# Designing a minibinder against a Paraburkholderia Sel1 repeat protein

The target was a Sel1 repeat family protein from Paraburkholderia.

Target sequence: MRRSETRGLNASVRTKRDPTAALALYDRSIRHGHRHVALLRYMDARDLAAPLTQAHHEYAEKIASSLSATDIERILGQAVDRSRQRQRAASNIHADEAA

Starting minibinder: SEKERIIRFFEEVPQIVEILIPAIERIIKRLKKEKKKSKSEEEVEEAEKKVSKLLKILKKLFRLYIRLPREVDKIMKNQ

In silico complex, binder last:
């Protein structure tokens, strides 16, 4: 796994609201078995309307059922914070005008 | 058609859950703050019970949020 590619995908999700990048990150977390990060990236992908398959939803359900309610509350808080950060970035026309 | 109405309903529920999740988190944070400030053992116990109930509800709502797209897909395939 290349760190520069992952960093690029994260930047695309954060600044460009890229659903394909969000999906790619989720897929990588599934492959590497990073359960908590995977669930967080699933939420990013849902927020950005990424084209999630049935298998993607099934994996998220499996992870959610195995986690404690406290872990889920923490992950959801992080997902909400990320969503708000993405919304602020989209509202910041100054960044788009630099292009 | 009735099938289209049912599908629309299930598509709207995720939006409602997305509003409820942050609201429940805010209530949990408030209750934890109230617990920290409490001088009464009874008040601490009551706040802890409310937090525990809300965490269980949050987990159930989140699992529902994840499951709904699959249930809609089943309805579409089952006619």
């Amino acid at each position: 796994m290349r760190r520069s590619e992952t960093r690029g995908l994260n930047a695309s999700v954060r600044t460009k609201r890229d659903p394909t990048a969000a999906l790619a990150l989720y897929d990588r977390s599934i492959r590497h078995g990073h359960r908590h990060v995977a669930l967080l990236r699933y939420m990013d992908a849902r927020d950005l309307a990424a084209p999630l398959t049935q298998a993607h939803h099934e994996y998220a359900e499996k992870i959610a059922s195995s986690l404690s309610a406290t872990d889920i509350e923490r992950i959801l808080g992080q997902a909400v914070d990320r969503s708000r950060q993405r919304q602020r970035a989209a509202s910041n026309i100054h960044a788009d005008e630099a292009a | 058609s009735e099938k289209e109405r049912i599908i629309r309903f299930f598509e709207e529920v995720p939006q409602i859950v997305e509003i409820l999740i942050p609201a429940i988190e805010r209530i949990i944070k408030r209750l934890k703050k109230e617990k920290k400030k409490s001088k009464s053992e009874e008040e601490v116990e009551e706040a802890e019970k409310k937090v525990s109930k809300l965490l269980k509800i949050l987990k159930k709502l989140f699992r529902l949020y994840i499951r709904l797209p699959r249930e809609v897909d089943k309805i579409m395939k089952n006619q």

Every structure and binding effect here came from computation, and none was measured.

## The two binder helices

Let's talk about Y65L and I66L, made together in the binder's second helix. They were predicted to hurt binding badly. In the starting design, our first incumbent, Y65 lay against the target's M43 and R46, its backbone hydrogen-bonding to R46, while I66 met the target's Y42, A60 and E61. The mutant could not be placed reliably. Both leucines were hydrophobic, so shape may have mattered, but neither could be blamed alone.

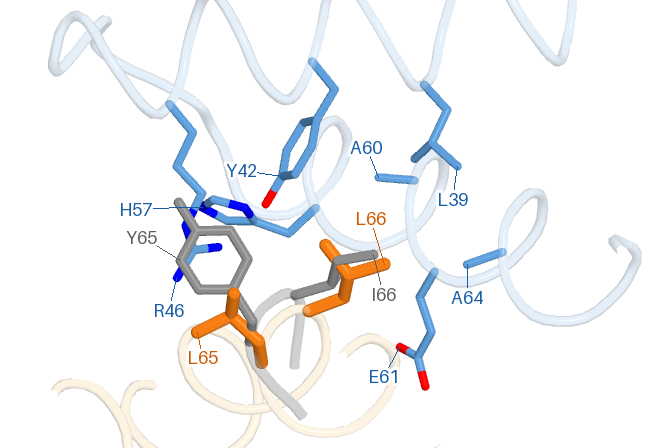
Y65L and I66L near target residues including Y42, R46, A60 and E61, with old side chains gray, new ones orange and target residues blue. Each close-up shows one of several predicted models, with close polar atoms joined by dashes; the discussion ignores those that don't recur across predictions.

Modeling suggested that, with E25Y and L58I, the binder lost affinity. Y25, in the first helix, removed a like-charge pairing with the target's E73 and reached its G77, which sounds helpful. But L58, in the second helix, had touched the target's E73 and L76, and isoleucine kept only L76. That may have been the cost, although the two effects were not separated.

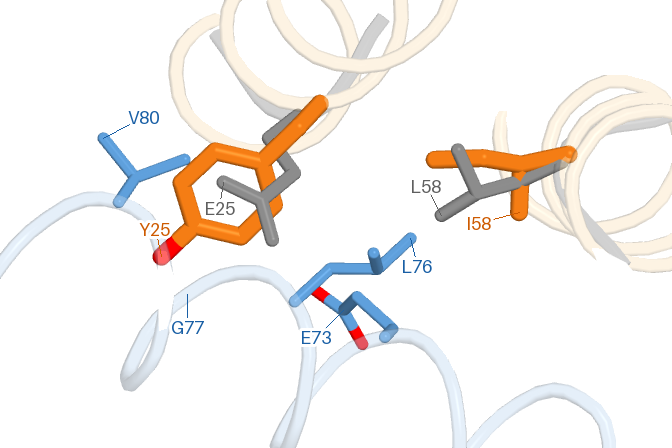
E25Y and L58I beside the target's E73, L76, G77 and V80.

F62H rendered the binder far less potent in the prediction. F62 had nestled among the target's L39, M43, A64, I72 and L76, and with histidine no dependable complex emerged. A smaller, polar ring presumably suited this greasy patch poorly.

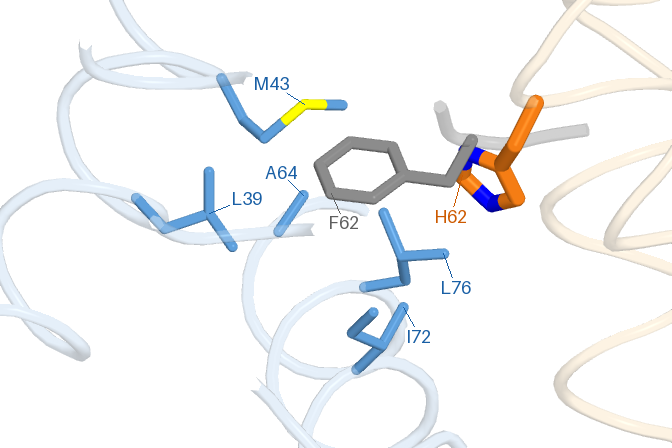
F62H, laid onto the earlier pose, with the target's L39, M43, A64, I72 and L76.

## Around the target's E73 and M43

Introduced into the incumbent, I28R produced essentially no net change in predicted binding. I28, in the first helix, had rested against the target's E73, and arginine added a salt bridge to it. Neighboring contacts shifted too: the binder's V17 and E18 reached the target's L76 and V80, while its P22 left V80. The new charge pair brought no evident benefit, and the incumbent stayed.

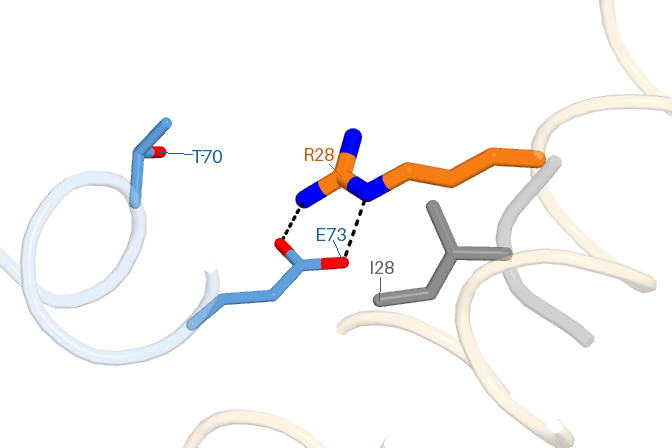
I28R near the target's T70 and E73, with the old binder laid onto the new pose.

Once L55F and Y65H were considered, binding was expected to fall steeply. L55, in the second helix, had leaned on the target's A69 and E73, and Y65 on its M43 and R46. No trustworthy arrangement was found for the mutant. Extra bulk at 55, a smaller ring at 65, or both could have been responsible.

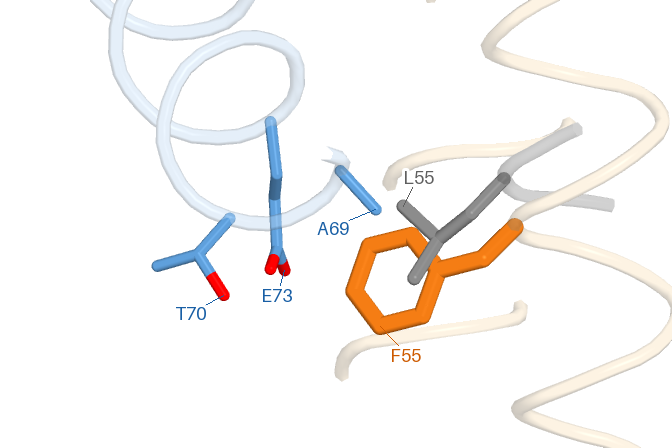
L55F beside the target's A69, T70 and E73.

Let's turn to L58N. It was predicted to weaken binding greatly. Leucine had covered the target's L76 and lain alongside E73, whereas the asparagine mutant had no credible placement. With just one substitution, we could infer that a short, polar side chain was a poor substitute at this hydrophobic contact.

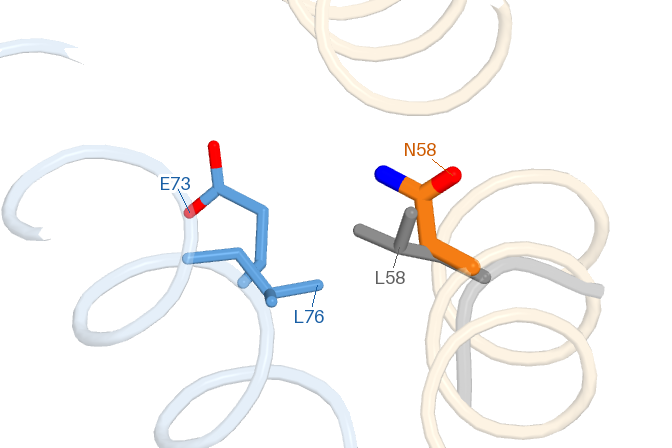
L58N with the target's E73 and L76.

Modeling suggested that K56R with Y65E cost the binder much of its affinity. The binder's K56 had made no steady contact with the target, while Y65 had engaged M43 and R46. Glutamate might in principle have paired with the target's R46, but the complex became too uncertain to read. Loss of the aromatic ring was the likelier cause, though it was not isolated.

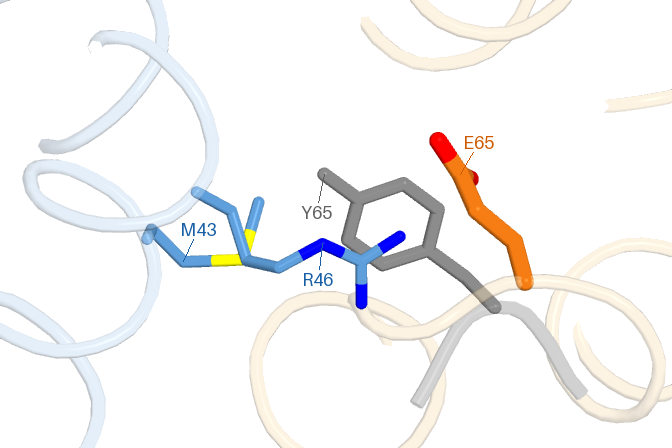
Y65E, laid onto the earlier pose, with the target's M43 and R46.

## Along the target's S65 to D81

R63I made the binder more potent, according to the prediction. R63, in the second helix, had lain against the target's S65, and isoleucine only grazed E61, A64 and S65. Meanwhile, the binder's K59 gained contact with S65 and a hydrogen bond to its backbone. Perhaps removing the long, charged arginine let that nearby lysine settle in. This mutant became the incumbent.

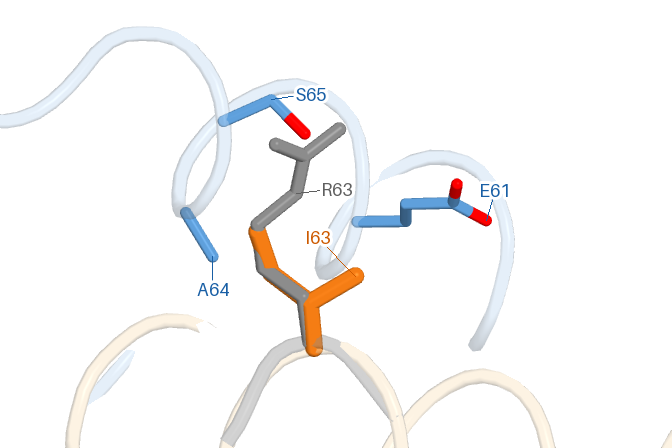
R63I near the target's E61, A64 and S65.

Introduced into that incumbent, K29R and L55N produced a gain in predicted binding. K29, in the first helix, had lacked a steady partner. Arginine formed a salt bridge with the target's D81 and a hydrogen bond to the backbone of G77, despite approaching the like-charged R84. N55 kept leucine's contacts with the target's A69 and E73, although the binder's I21 slipped off L76. The arginine's new bonds offered a plausible explanation, but neither substitution was tested alone. Both were carried forward.

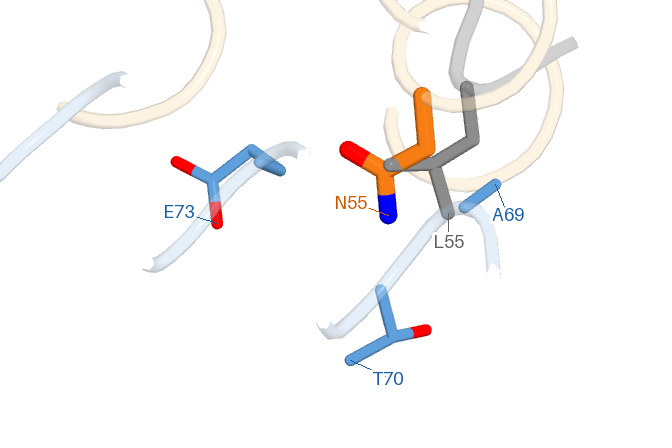
L55N beside the target's A69, T70 and E73.

## Down the binder's second helix

With R70K, binding was expected to stay about level with the incumbent. R70 had lain along the target's Q54, H57 and E58 and formed a salt bridge with E61. Lysine lost that bridge and merely brushed Q54 and E58, while the binder's I21 returned to L76. The bridge seemed dispensable, but R70 was retained.

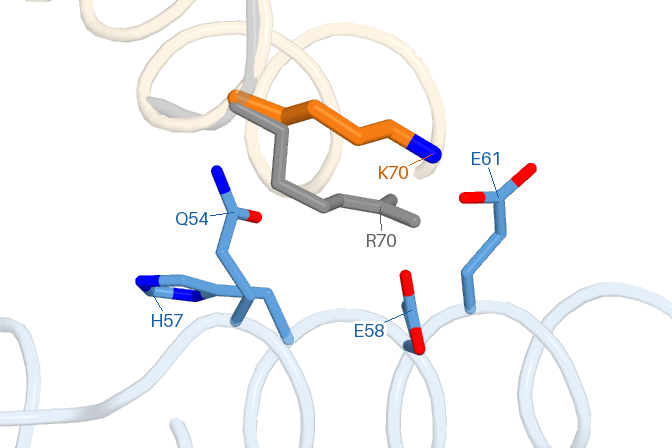
R70K with the target's Q54, H57, E58 and E61.

Now let's talk about F62L with I66Q. The pair was predicted to damage binding severely. F62 had filled the patch around the target's M43, I72 and L76, and I66 had met its Y42, H57, A60 and E61. The mutant could not be positioned with any certainty. Shrinking one hydrophobic side chain and making the other polar probably eroded the central contact, in unknown proportions.

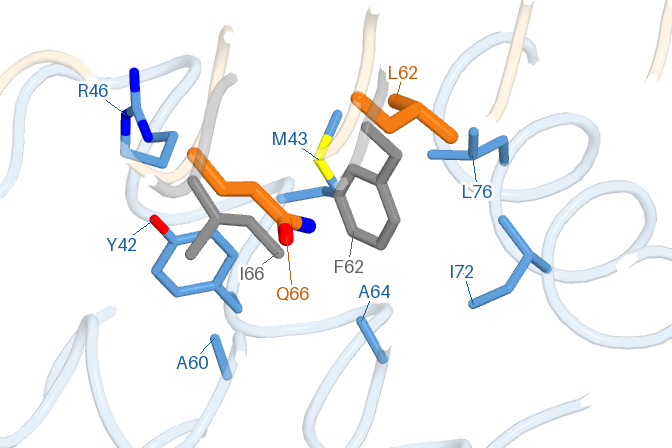
F62L and I66Q, laid onto the earlier pose, near target residues including Y42, M43, A60, I72 and L76.

Modeling suggested that, upon L58W, the binder lost a great deal of affinity. Leucine's contacts with the target's E73 and L76 gave way to an unreliable complex. Tryptophan offered ample hydrophobic surface, so its bulk was the likely problem.

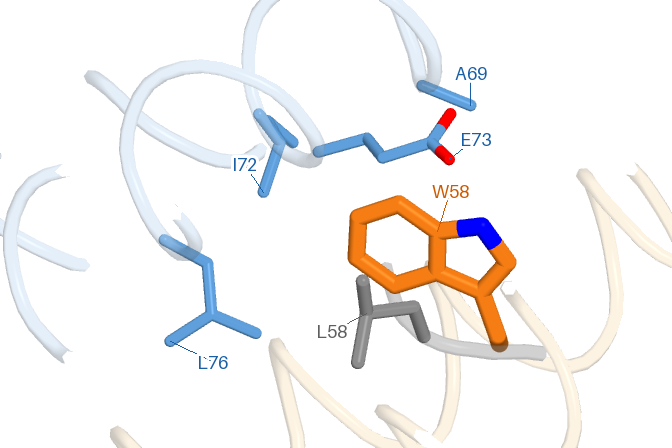
L58W beside the target's A69, I72, E73 and L76.

## The target's L76 and its neighbors

V17I rendered the binder more potent in the model. Neither valine nor isoleucine at this first-helix position touched the target steadily. Yet the binder's I21 regained the target's L76, and its E25 formed a hydrogen bond to the backbone of G77. The extra carbon may have adjusted how the helix sat, although the contacts did not show how. This became the incumbent.

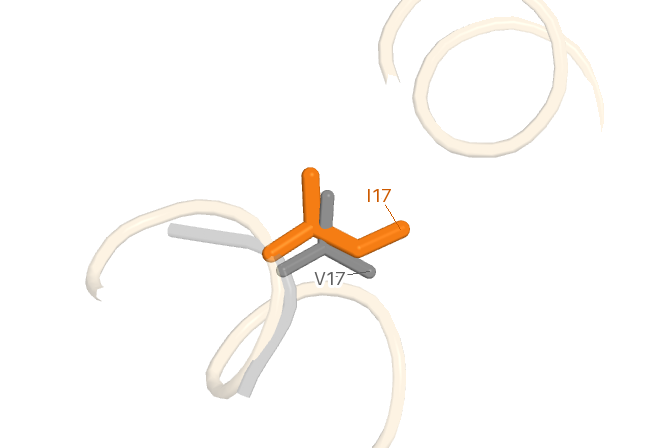
V17I, with no target residue close enough to be drawn.

Introduced into the new incumbent, L58Y produced a large loss in predicted binding. Tyrosine still touched the target's E73 and L76, as leucine had. However, the binder's E25 lost contact with E73, and both E25 and R29 lost their hydrogen bonds to the target's G77 backbone. The larger ring may have nudged the first helix away. Taken with the other mutants at 58, this suggested a site needing both leucine's nonpolar character and its shape.

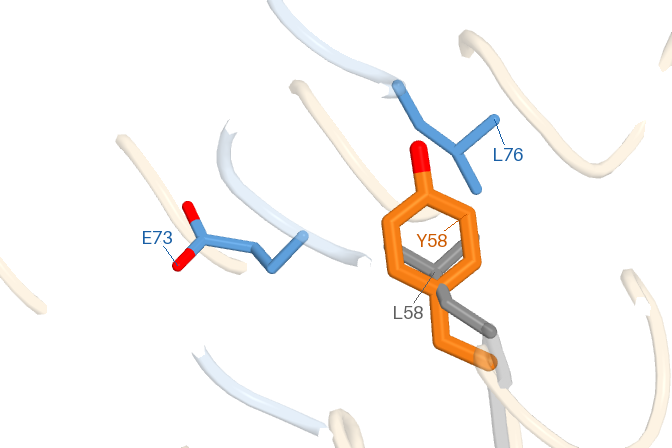
L58Y with the target's E73 and L76.

## The polar edges

Once N55Q was considered, binding was expected to hold roughly steady. Glutamine kept asparagine's contacts with the target's A69 and E73 and added hydrogen bonds to T70 and E73, while the binder's E25 lost its bond to G77. These changes may have offset each other, and N55 stayed.

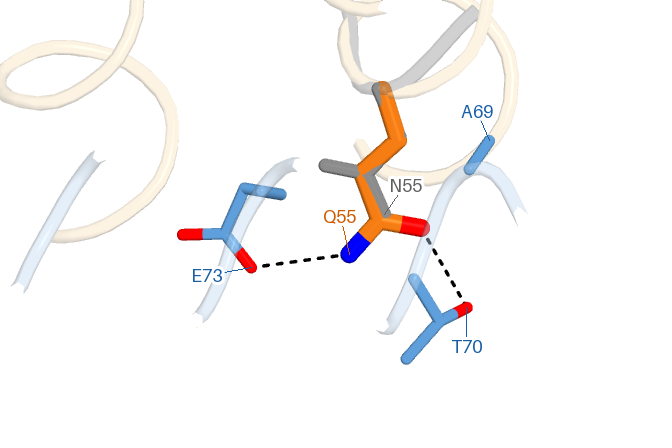
N55Q beside the target's A69, T70 and E73.

Let's talk about R70Q. It left predicted binding about the same. Glutamine traded arginine's salt bridge for hydrogen bonds to the target's Q54 and E61, and still touched H57. As with lysine, the position appeared tolerant of another long, polar side chain. The incumbent was kept.

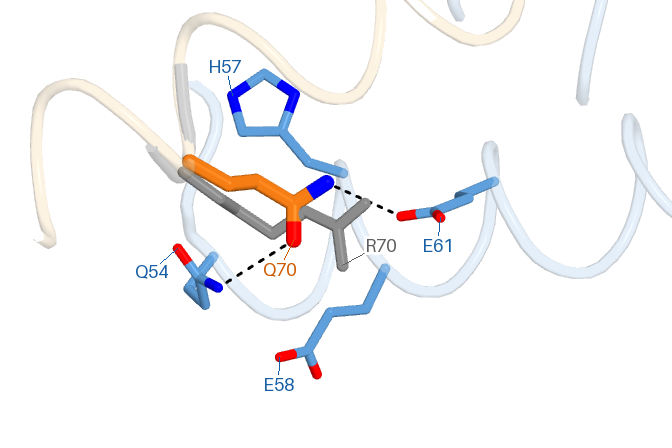
R70Q with the target's Q54, H57, E58 and E61.

## What the predictions favored

The best design carried V17I, K29R, L55N and R63I. Its modeled interface was confident, and its predicted binding was far better than at the start.

Final sequence: SEKERIIRFFEEVPQIIEILIPAIERIIRRLKKEKKKSKSEEEVEEAEKKVSKLNKILKKLFILYIRLPREVDKIMKNQ

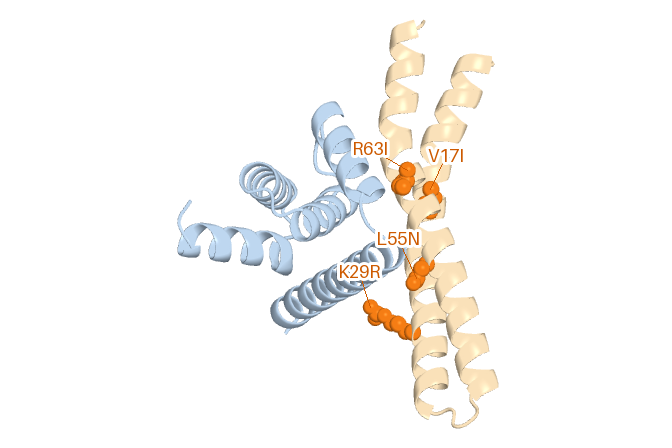
The final complex, with the target pale blue, the binder pale orange and the side chains that differ from the start as orange spheres.

So what did this target want? The predictions favored a closely fitted hydrophobic center: the binder's F62 in the patch formed by the target's L39, M43, A64, I72 and L76, and its L58 against L76. They also favored keeping the binder's aromatic Y65 against M43 and R46, and its I66 near Y42 and A60, although those positions were only changed in pairs.

Around that center, the predictions favored isoleucine at binder positions 17 and 63, apparently for indirect reasons, and an arginine at 29 reaching the target's G77 and D81, introduced together with asparagine at 55. Position 55 also accepted glutamine, and position 70 accepted arginine, lysine or glutamine.

The things to avoid were a polar ring at 62, a polar or bulky aromatic side chain at 58, and the assumption that an added salt bridge or hydrogen bond would by itself improve predicted binding.